# Side-chain preferences of a nanobody modelled against a carrier domain

An isoleucine in one of the target's helices lay where all three CDR loops of the nanobody met, flanked by acidic residues and a nonpolar patch. The target was a carrier domain-containing protein from the Rhizobium/Agrobacterium group. All structures and outcomes were computed rather than measured, with each effect drawn from a comparison of predicted interfaces.

Target sequence: MEIGLIKDALTQGINDNFGILIADDNAGIPFRQISELNFDSLRALEFVEMVEILFDFRIDLYSDDVQTNFRDLNTLALLCKRKLDDAAVFTRA

Starting nanobody: QLQLVESGGGLVQAGGSMRLSCAASRNIAKDVVGWHRQAPGKQRELVAKIYGELTSYADSVKGRFTISRDNTKNTVYLQMNSLKVEDTAVYYCAAHDLGLRKEYWGQGTQVTVSS

A model of the two together, with the target as the first chain:
């Protein structure tokens, strides 16, 4: 799956869940610095749930290093791509 | 409150095609919409999912089934090609409202594939 499609789905999902539109120019701004998101521990878990619903995979808070990878839209999209690419490798075997 | 109504199921010969429709009682552009199926004696499984431009499919149906939507009609479709006997199941439409964190289900439509 292409990274651009992943970023678009995440952007739409954040807007539909939380009413916040993150423009592409702002994709590198940490979620914690976007005051309207109120990005705390609870909101981070809500982002995990959103990602699991959107892409149909499971996030493990430790092995997927949620503290590091849920920093901003770009880092989150890269995590999602890695998980989707890993799932495709396993299903091909 | 969201109501989902599936239609288009029935009897089809193996190798045939069929299109299922899921009509929604409101706009579902912001919902994560999926088709699920349950064969007798088996667990219900996700078949296909659509959200925005994002689509995903179960491995067993990739290349044969296509999920699509028409937001002007509040309808999601499942085009099923190259049908196999193992595709026989009740097919359910489900929509997940991300804002309300609530999931809605239709009543299901029977698809029977004969050899």
């Amino acid at each position: 799956m292409e990274i651009g499609l992943i970023k678009d789905a995440l952007t739409q999902g954040i807007n539909d869940n939380f009413g916040i539109l993150i423009a592409d120019d702002n994709a590198g701004i940490p979620f914690r610095q976007i005051s309207e998101l109120n990005f705390d521990s609870l909101r981070a878990l809500e982002f995990v749930e959103m990602v699991e619903i959107l892409f149909d995979f499971r996030i493990d808070l430790y092995s997927d290093d949620v503290q590091t990878n849920f920093r901003d839209l770009n880092t989150l999209a890269l995590l999602c791509k890695r998980k989707l690419d890993d799932a495709a490798v396993f299903t091909r075997a | 409150q969201l109501q989902l109504v599936e239609s288009g199921g029935g009897l089809v010969q193996a190798g045939g095609s069929m299109r299922l429709s899921c009509a929604a009682s409101r706009n579902i552009a912001k919902d994560v919409v999926g088709w699920h199926r349950q064969a007798p004696g088996k667990q219900r499984e996700l078949v296909a999912k659509i959200y925005g431009e994002l689509t995903s499919y179960a491995d067993s149906v990739k290349g044969r089934f296509t999920i699509s939507r028409d937001n002007t009609k509040n309808t999601v479709y499942l085009q099923m090609n190259s049908l196999k006997v193992e595709d026989t199941a009740v097919y359910y439409c489900a929509a997940h409202d991300l804002g309300l964190r609530k999931e809605y289900w239709g009543q299901g439509t029977q698809v029977t594939v004969s050899s």

Residues were numbered sequentially along each chain, without an antibody numbering scheme. In the starting complex, that isoleucine, target I53, touched binder V32 and H96, while its backbone accepted a hydrogen bond from binder K49. In CDR2, binder Y51 lay against target Q12 and G13, and binder L54 met target M1, A9 and F55. Each variant carried one binder edit and was compared with the current lead, initially the starting nanobody.

## CDR2 and the acidic patch facing CDR3

The edit G52->Y replaced a CDR2 glycine that only grazed target Q12. It was predicted to strengthen binding, and the variant became the current lead. The tyrosine lay against target Q12 and D16 and formed hydrogen bonds with both. A large ring with a polar tip probably suited this stretch of helix, covering surface that glycine could not reach.

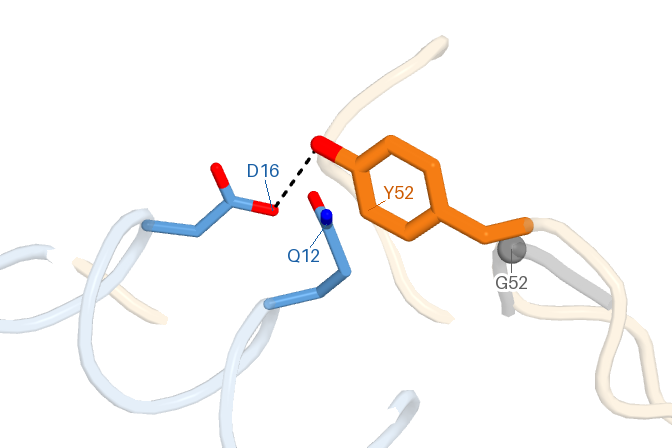
Close-up of G52->Y, with the old residue in gray, the new side chain in orange and target Q12 and D16 in blue. In every panel, a dashed line is a polar contact in that particular model; a bond that most other predictions lack is treated as absent in the text.

In CDR3, R101->Q changed an arginine that rested on target E46 and formed salt bridges with target E46 and E49. The variant underperformed by a wide margin in silico and was set aside. Glutamine made a hydrogen bond to target N17 instead, which apparently could not replace the attraction between a positive side chain and the glutamates.

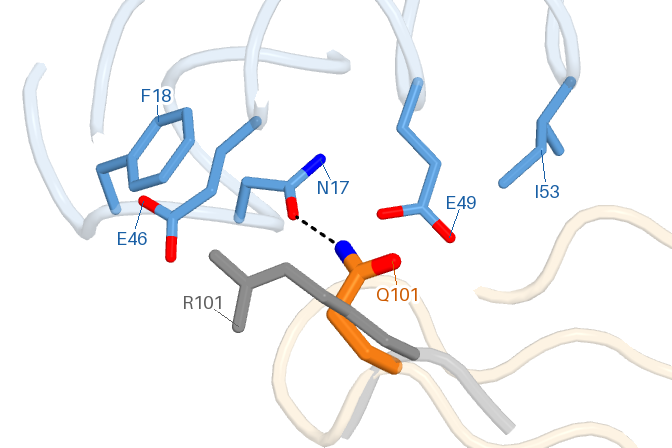
R101->Q, shown with target N17, F18, E46, E49 and I53.

T55->I altered a CDR2 threonine in marginal contact with target M1. By the model, this variant was more likely to bind, and it took over as the current lead. The isoleucine had no consistent contact with the target, so the contacts did not explain the gain. An effect on the shape of CDR2 was one possibility.

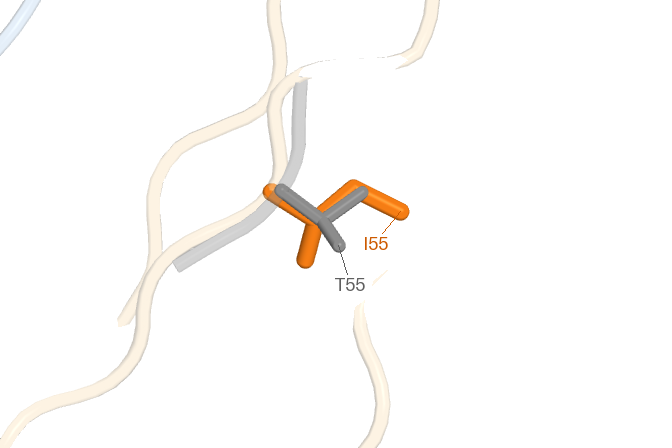
T55->I, with no target residue near enough to be drawn.

R101->N put asparagine in place of the CDR3 arginine, which in the current lead lay against target E46 and paired with its charge, close to the like-charged target R43. Predicted binding weakened sharply, and the arginine stayed. Asparagine found no steady partner, and binder L98 lost its contact with target D16. The short, neutral amide probably lacked both the reach and the charge to engage the glutamate.

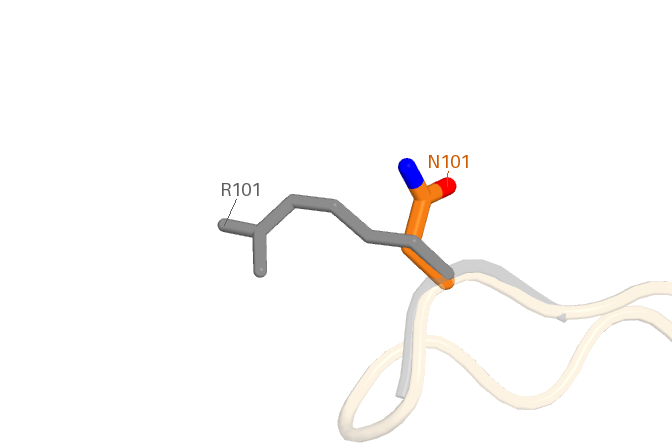
R101->N, with the old binder laid onto the new pose and no target residue close enough to draw.

E53->D shortened a CDR2 glutamate that brushed target L5. The variant performed about as well as the current lead in silico and was not adopted. Aspartate made the same glancing contact, suggesting that the length of an acidic side chain mattered little at this edge of the interface.

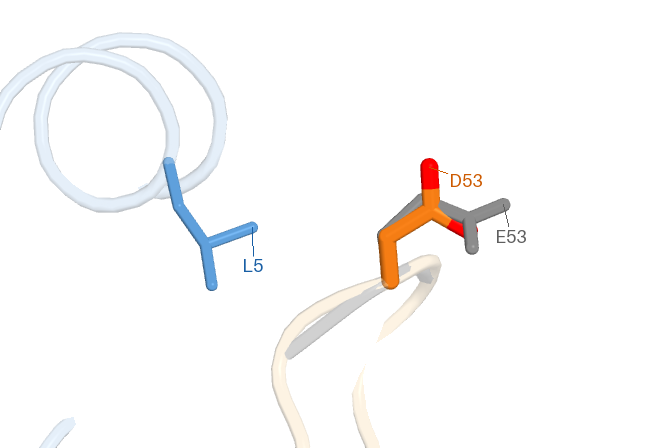
E53->D beside target L5.

Y52->H exchanged one ring for another where the binder's tyrosine touched and hydrogen-bonded to target Q12 and D16. The model rated this variant less likely to bind, so tyrosine was retained. Histidine still touched target Q12 and bonded to D16, but it no longer bonded to Q12 or rested on D16. Binder L54 also lost target A9, and binder L98 lost target D16. The smaller ring probably covered the helix less completely.

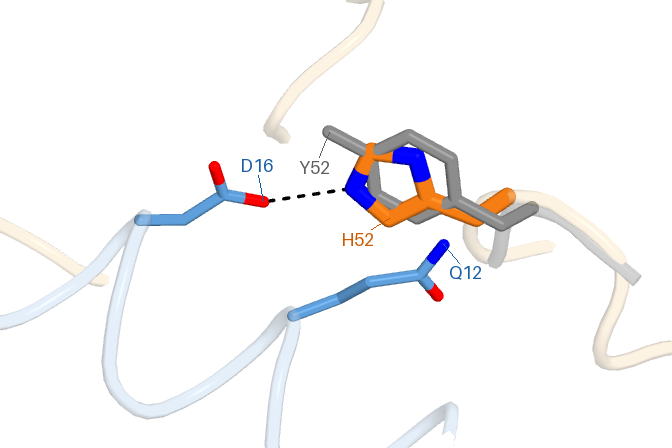
Y52->H, with target Q12 and D16.

R101->Y introduced an aromatic side chain where the binder's arginine formed a salt bridge with target E46, near target R43. This edit was predicted to weaken binding greatly and was dropped. Tyrosine lay against target E46 and E49 and hydrogen-bonded to N17. Binder L98 traded target D16 for I53, and binder Y52 lost its hydrogen bond to target Q12. Since all three neutral replacements fared poorly, even one that reached the glutamates, positive charge seemed to be what this position needed.

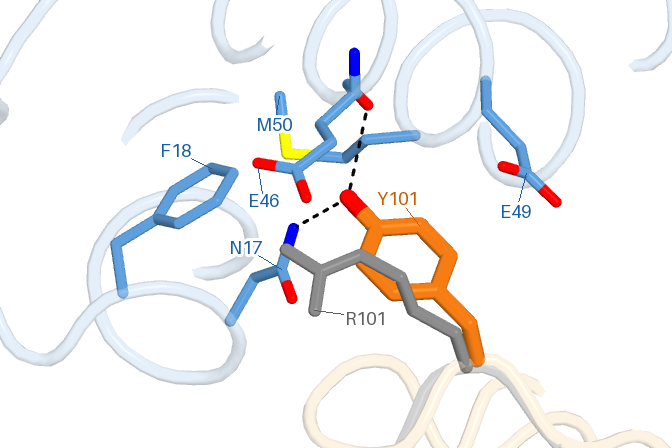
R101->Y among target N17, F18, E46, E49 and M50.

## The central isoleucine and the nonpolar patch

H96->L replaced the CDR3 histidine that rested on target I53. The variant was far less likely to bind, by the model, and the current lead stood. The nanobody adopted a different pose, in which the leucine met target L5, D8 and A9. Leucine might seem a natural partner for isoleucine, but the new contacts belonged to another arrangement and did not reveal why the original one was lost.

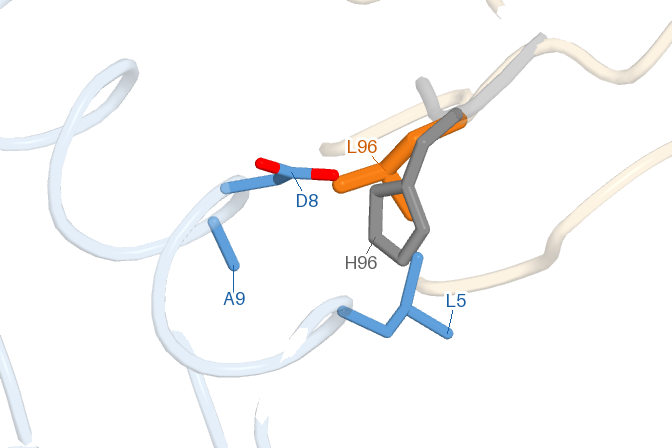
H96->L with target L5, D8 and A9, the old binder laid onto the new pose.

L54->I swapped a CDR2 leucine for its isomer in the patch formed by target M1, L5, A9, L54 and F55. In silico, the variant fell far behind the current lead and was discarded. Isoleucine reached most of that patch but missed target L54, and binder Y52 no longer rested on target D16. Branching next to the backbone may have prevented the side chain from seating as deeply, disturbing the neighboring part of the loop.

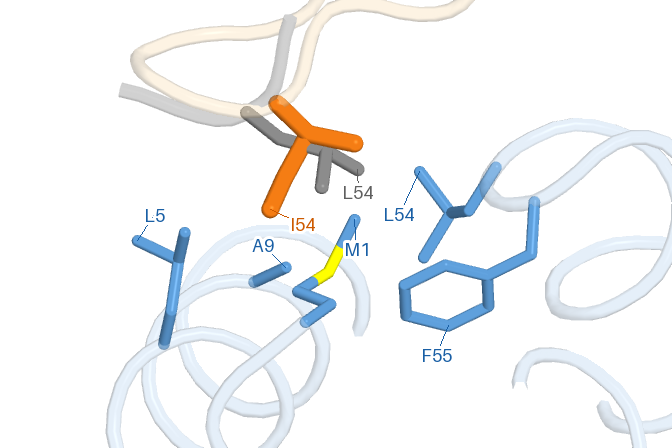
Binder L54->I, with target M1, L5, A9, L54 and F55.

S56->L enlarged a CDR2 serine that scarcely reached target D56. The variant outperformed the current lead in silico and replaced it. Leucine settled against target F55, while binder K49 lost its close packing with target D56 but kept the salt bridge. The added nonpolar contact with the phenylalanine probably outweighed that loss.

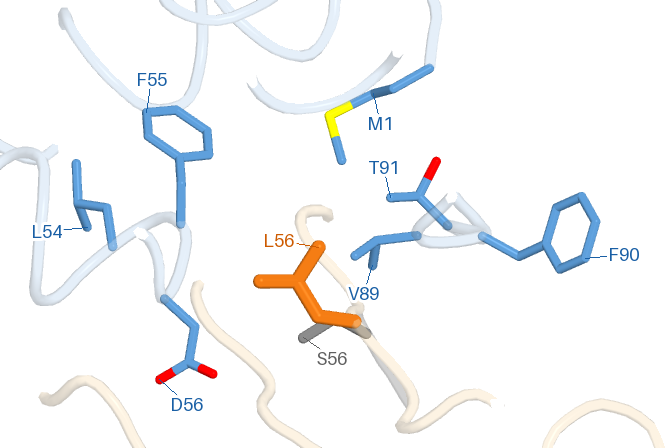
Binder S56->L, with nearby target residues including M1, L54, F55 and D56.

L54->V trimmed the binder's leucine, which now touched target M1, A9, L54 and F55. Binding was predicted to weaken, and leucine was kept. Valine contacted target M1, L5 and F55 but neither A9 nor L54, and binder Y52 again lost its packing against target D16. Both beta-branched replacements missed target L54, which suggested that the patch selected for leucine's shape as well as its hydrophobicity.

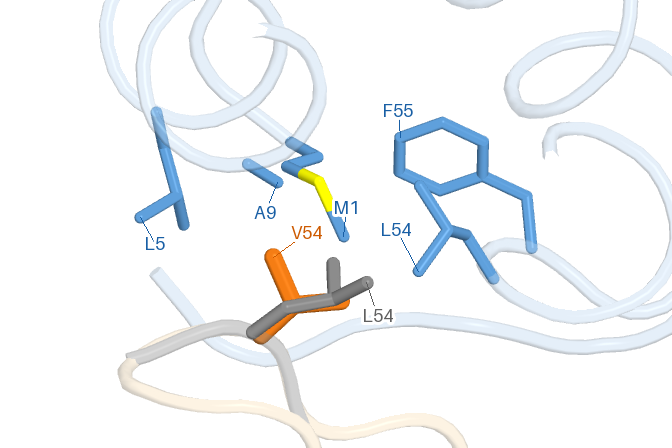
Binder L54->V among target M1, L5, A9, L54 and F55.

## The CDR2 turn

E53->V made a nonpolar residue of the binder glutamate that skimmed target L5. The variant underperformed in silico and was not carried forward. Valine did pack against target L5, so the contacts alone did not account for the decline. Because aspartate had been tolerated, this turn may have preferred an acidic side chain or accommodated beta-branching poorly.

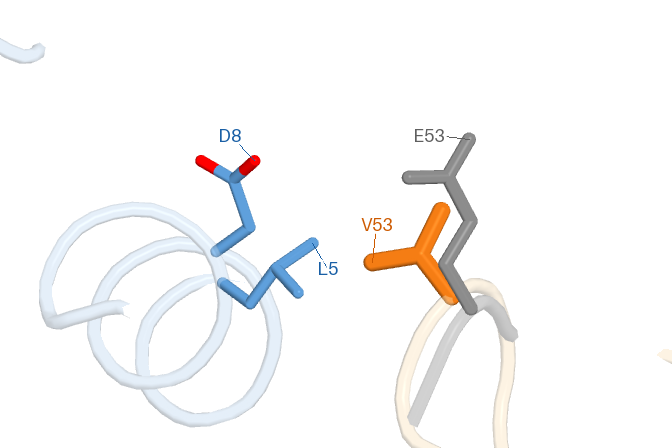
E53->V next to target L5 and D8.

I55->L rearranged the branching of a binder residue that had only slight contact with target M1. Predicted binding was essentially unchanged, and isoleucine remained. Leucine grazed target M1, F90 and T91, while binder L54 lost contact with target L54. Neither isomer engaged the target firmly, consistent with an indirect role for this position.

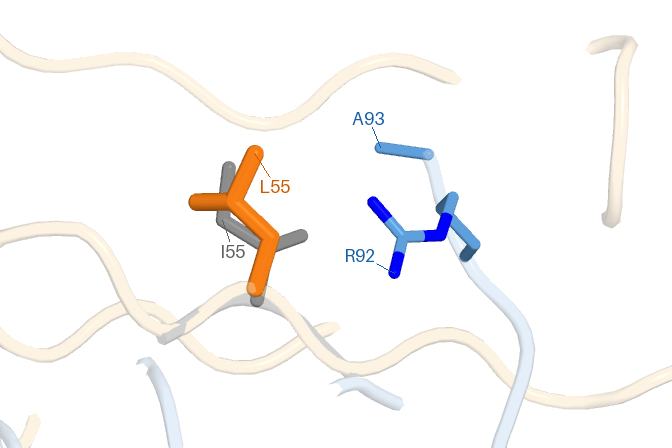
I55->L, shown with target R92 and A93.

Y52->T placed a small polar residue where the binder's tyrosine lay across target Q12 and D16 and hydrogen-bonded to D16. By the model, the variant was less likely to bind, leaving the current lead in place. Threonine kept only the contact with target Q12, probably because its hydroxyl could not reach D16. Together with the histidine variant, this pointed to the value of tyrosine's length and broad ring.

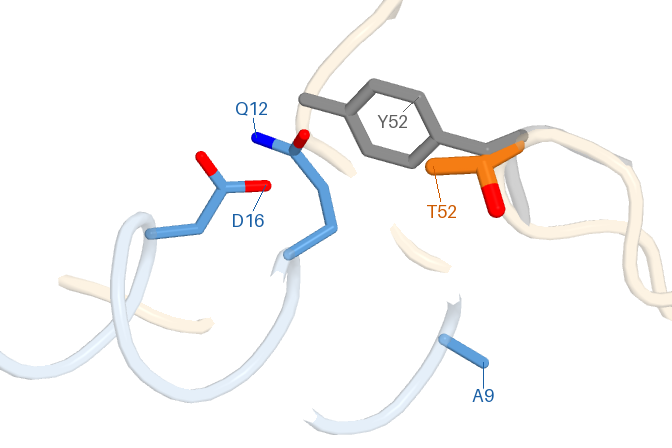
Y52->T, with target A9, Q12 and D16.

## The helix end around target I53

H96->R put a long, positive side chain in place of the binder histidine lying on target I53. The variant was about as likely to bind as the current lead, by the model, and was not taken up. Arginine preserved the contact with target I53 and added a salt bridge to target E49. The cost of ordering and desolvating a flexible, charged side chain may have offset the new pairing.

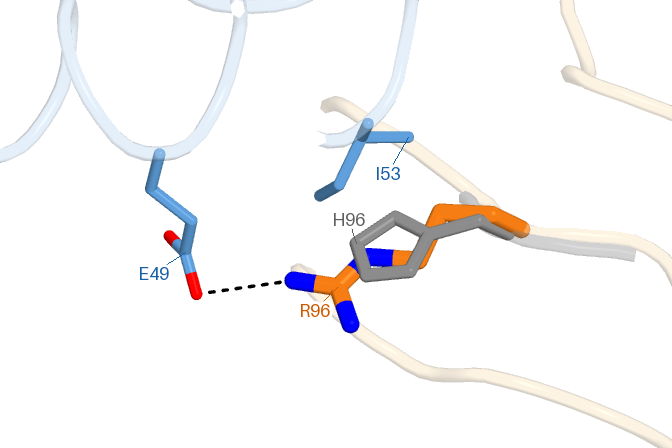
H96->R beside target E49 and I53.

K49->Y replaced the CDR2 lysine that hydrogen-bonded to the backbone of target I53 and formed a salt bridge with target D56. The edit was predicted to weaken binding severely and was rejected. Tyrosine leaned on target D56 but made neither polar interaction. Binder L56 gained contact with target M1, binder L98 exchanged target N17 for I53, and binder L54 lost target L54. Lysine's charged amine probably suited this spot because it could serve a backbone carbonyl and a carboxylate at once.

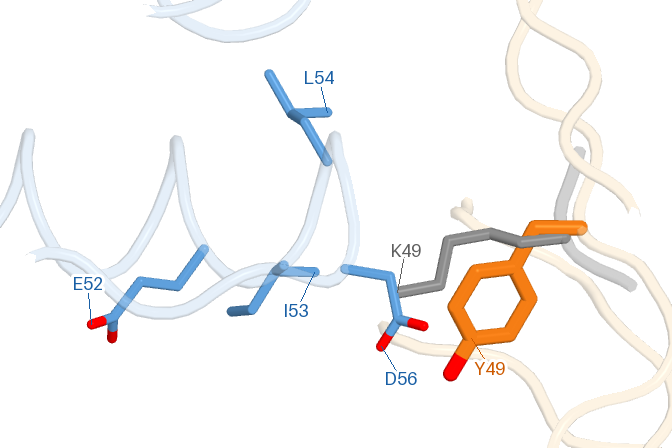
K49->Y, with target E52, I53, L54 and D56.

H96->Y set a larger ring where the binder's histidine met target I53. The variant ran about level with the current lead in silico, and histidine stayed. Tyrosine rested on the same target residue. Histidine, arginine and tyrosine all carry a flat group capable of hydrogen bonding, which may explain why they were tolerated here and leucine was not.

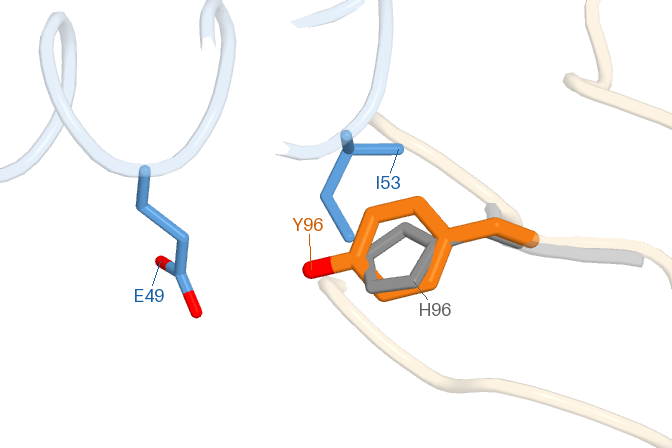
H96->Y, shown with target E49 and I53.

## The whole interface

The best design of the series combined G52->Y, T55->I and S56->L. It far outperformed the starting nanobody in silico, and its interface was predicted with confidence.

Final nanobody: QLQLVESGGGLVQAGGSMRLSCAASRNIAKDVVGWHRQAPGKQRELVAKIYYELILYADSVKGRFTISRDNTKNTVYLQMNSLKVEDTAVYYCAAHDLGLRKEYWGQGTQVTVSS

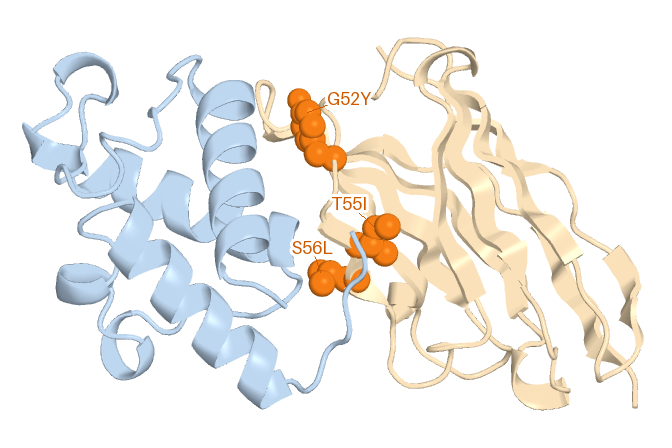
The final complex, with the target in pale blue, the binder in pale orange and the side chains from G52->Y, T55->I and S56->L as orange spheres.

The predictions favored a binder with positive side chains facing the target's acids: arginine at binder position 101 against target E46, and lysine at 49 against target D56 and the backbone of I53. In CDR2, they favored tyrosine at 52 across target Q12 and D16, leucine at 54 in the nonpolar patch, and leucine at 56 on target F55. Isoleucine or leucine served at binder position 55 without firm target contact, and either acidic residue served at 53. Binder position 96 accepted histidine, arginine or tyrosine against target I53. Binder K30, V32, L46, Y51 and L98 also lined the interface, but their preferences were not tested.

The predictions most strongly disfavored neutral replacements at binder position 101, tyrosine at 49, isoleucine at 54 and leucine at 96. Valine at 53 or 54, and histidine or threonine at 52, carried smaller but clear penalties. An added contact did not by itself improve a design, and the favored edits left the existing charge pairs and the fit of binder L54 intact.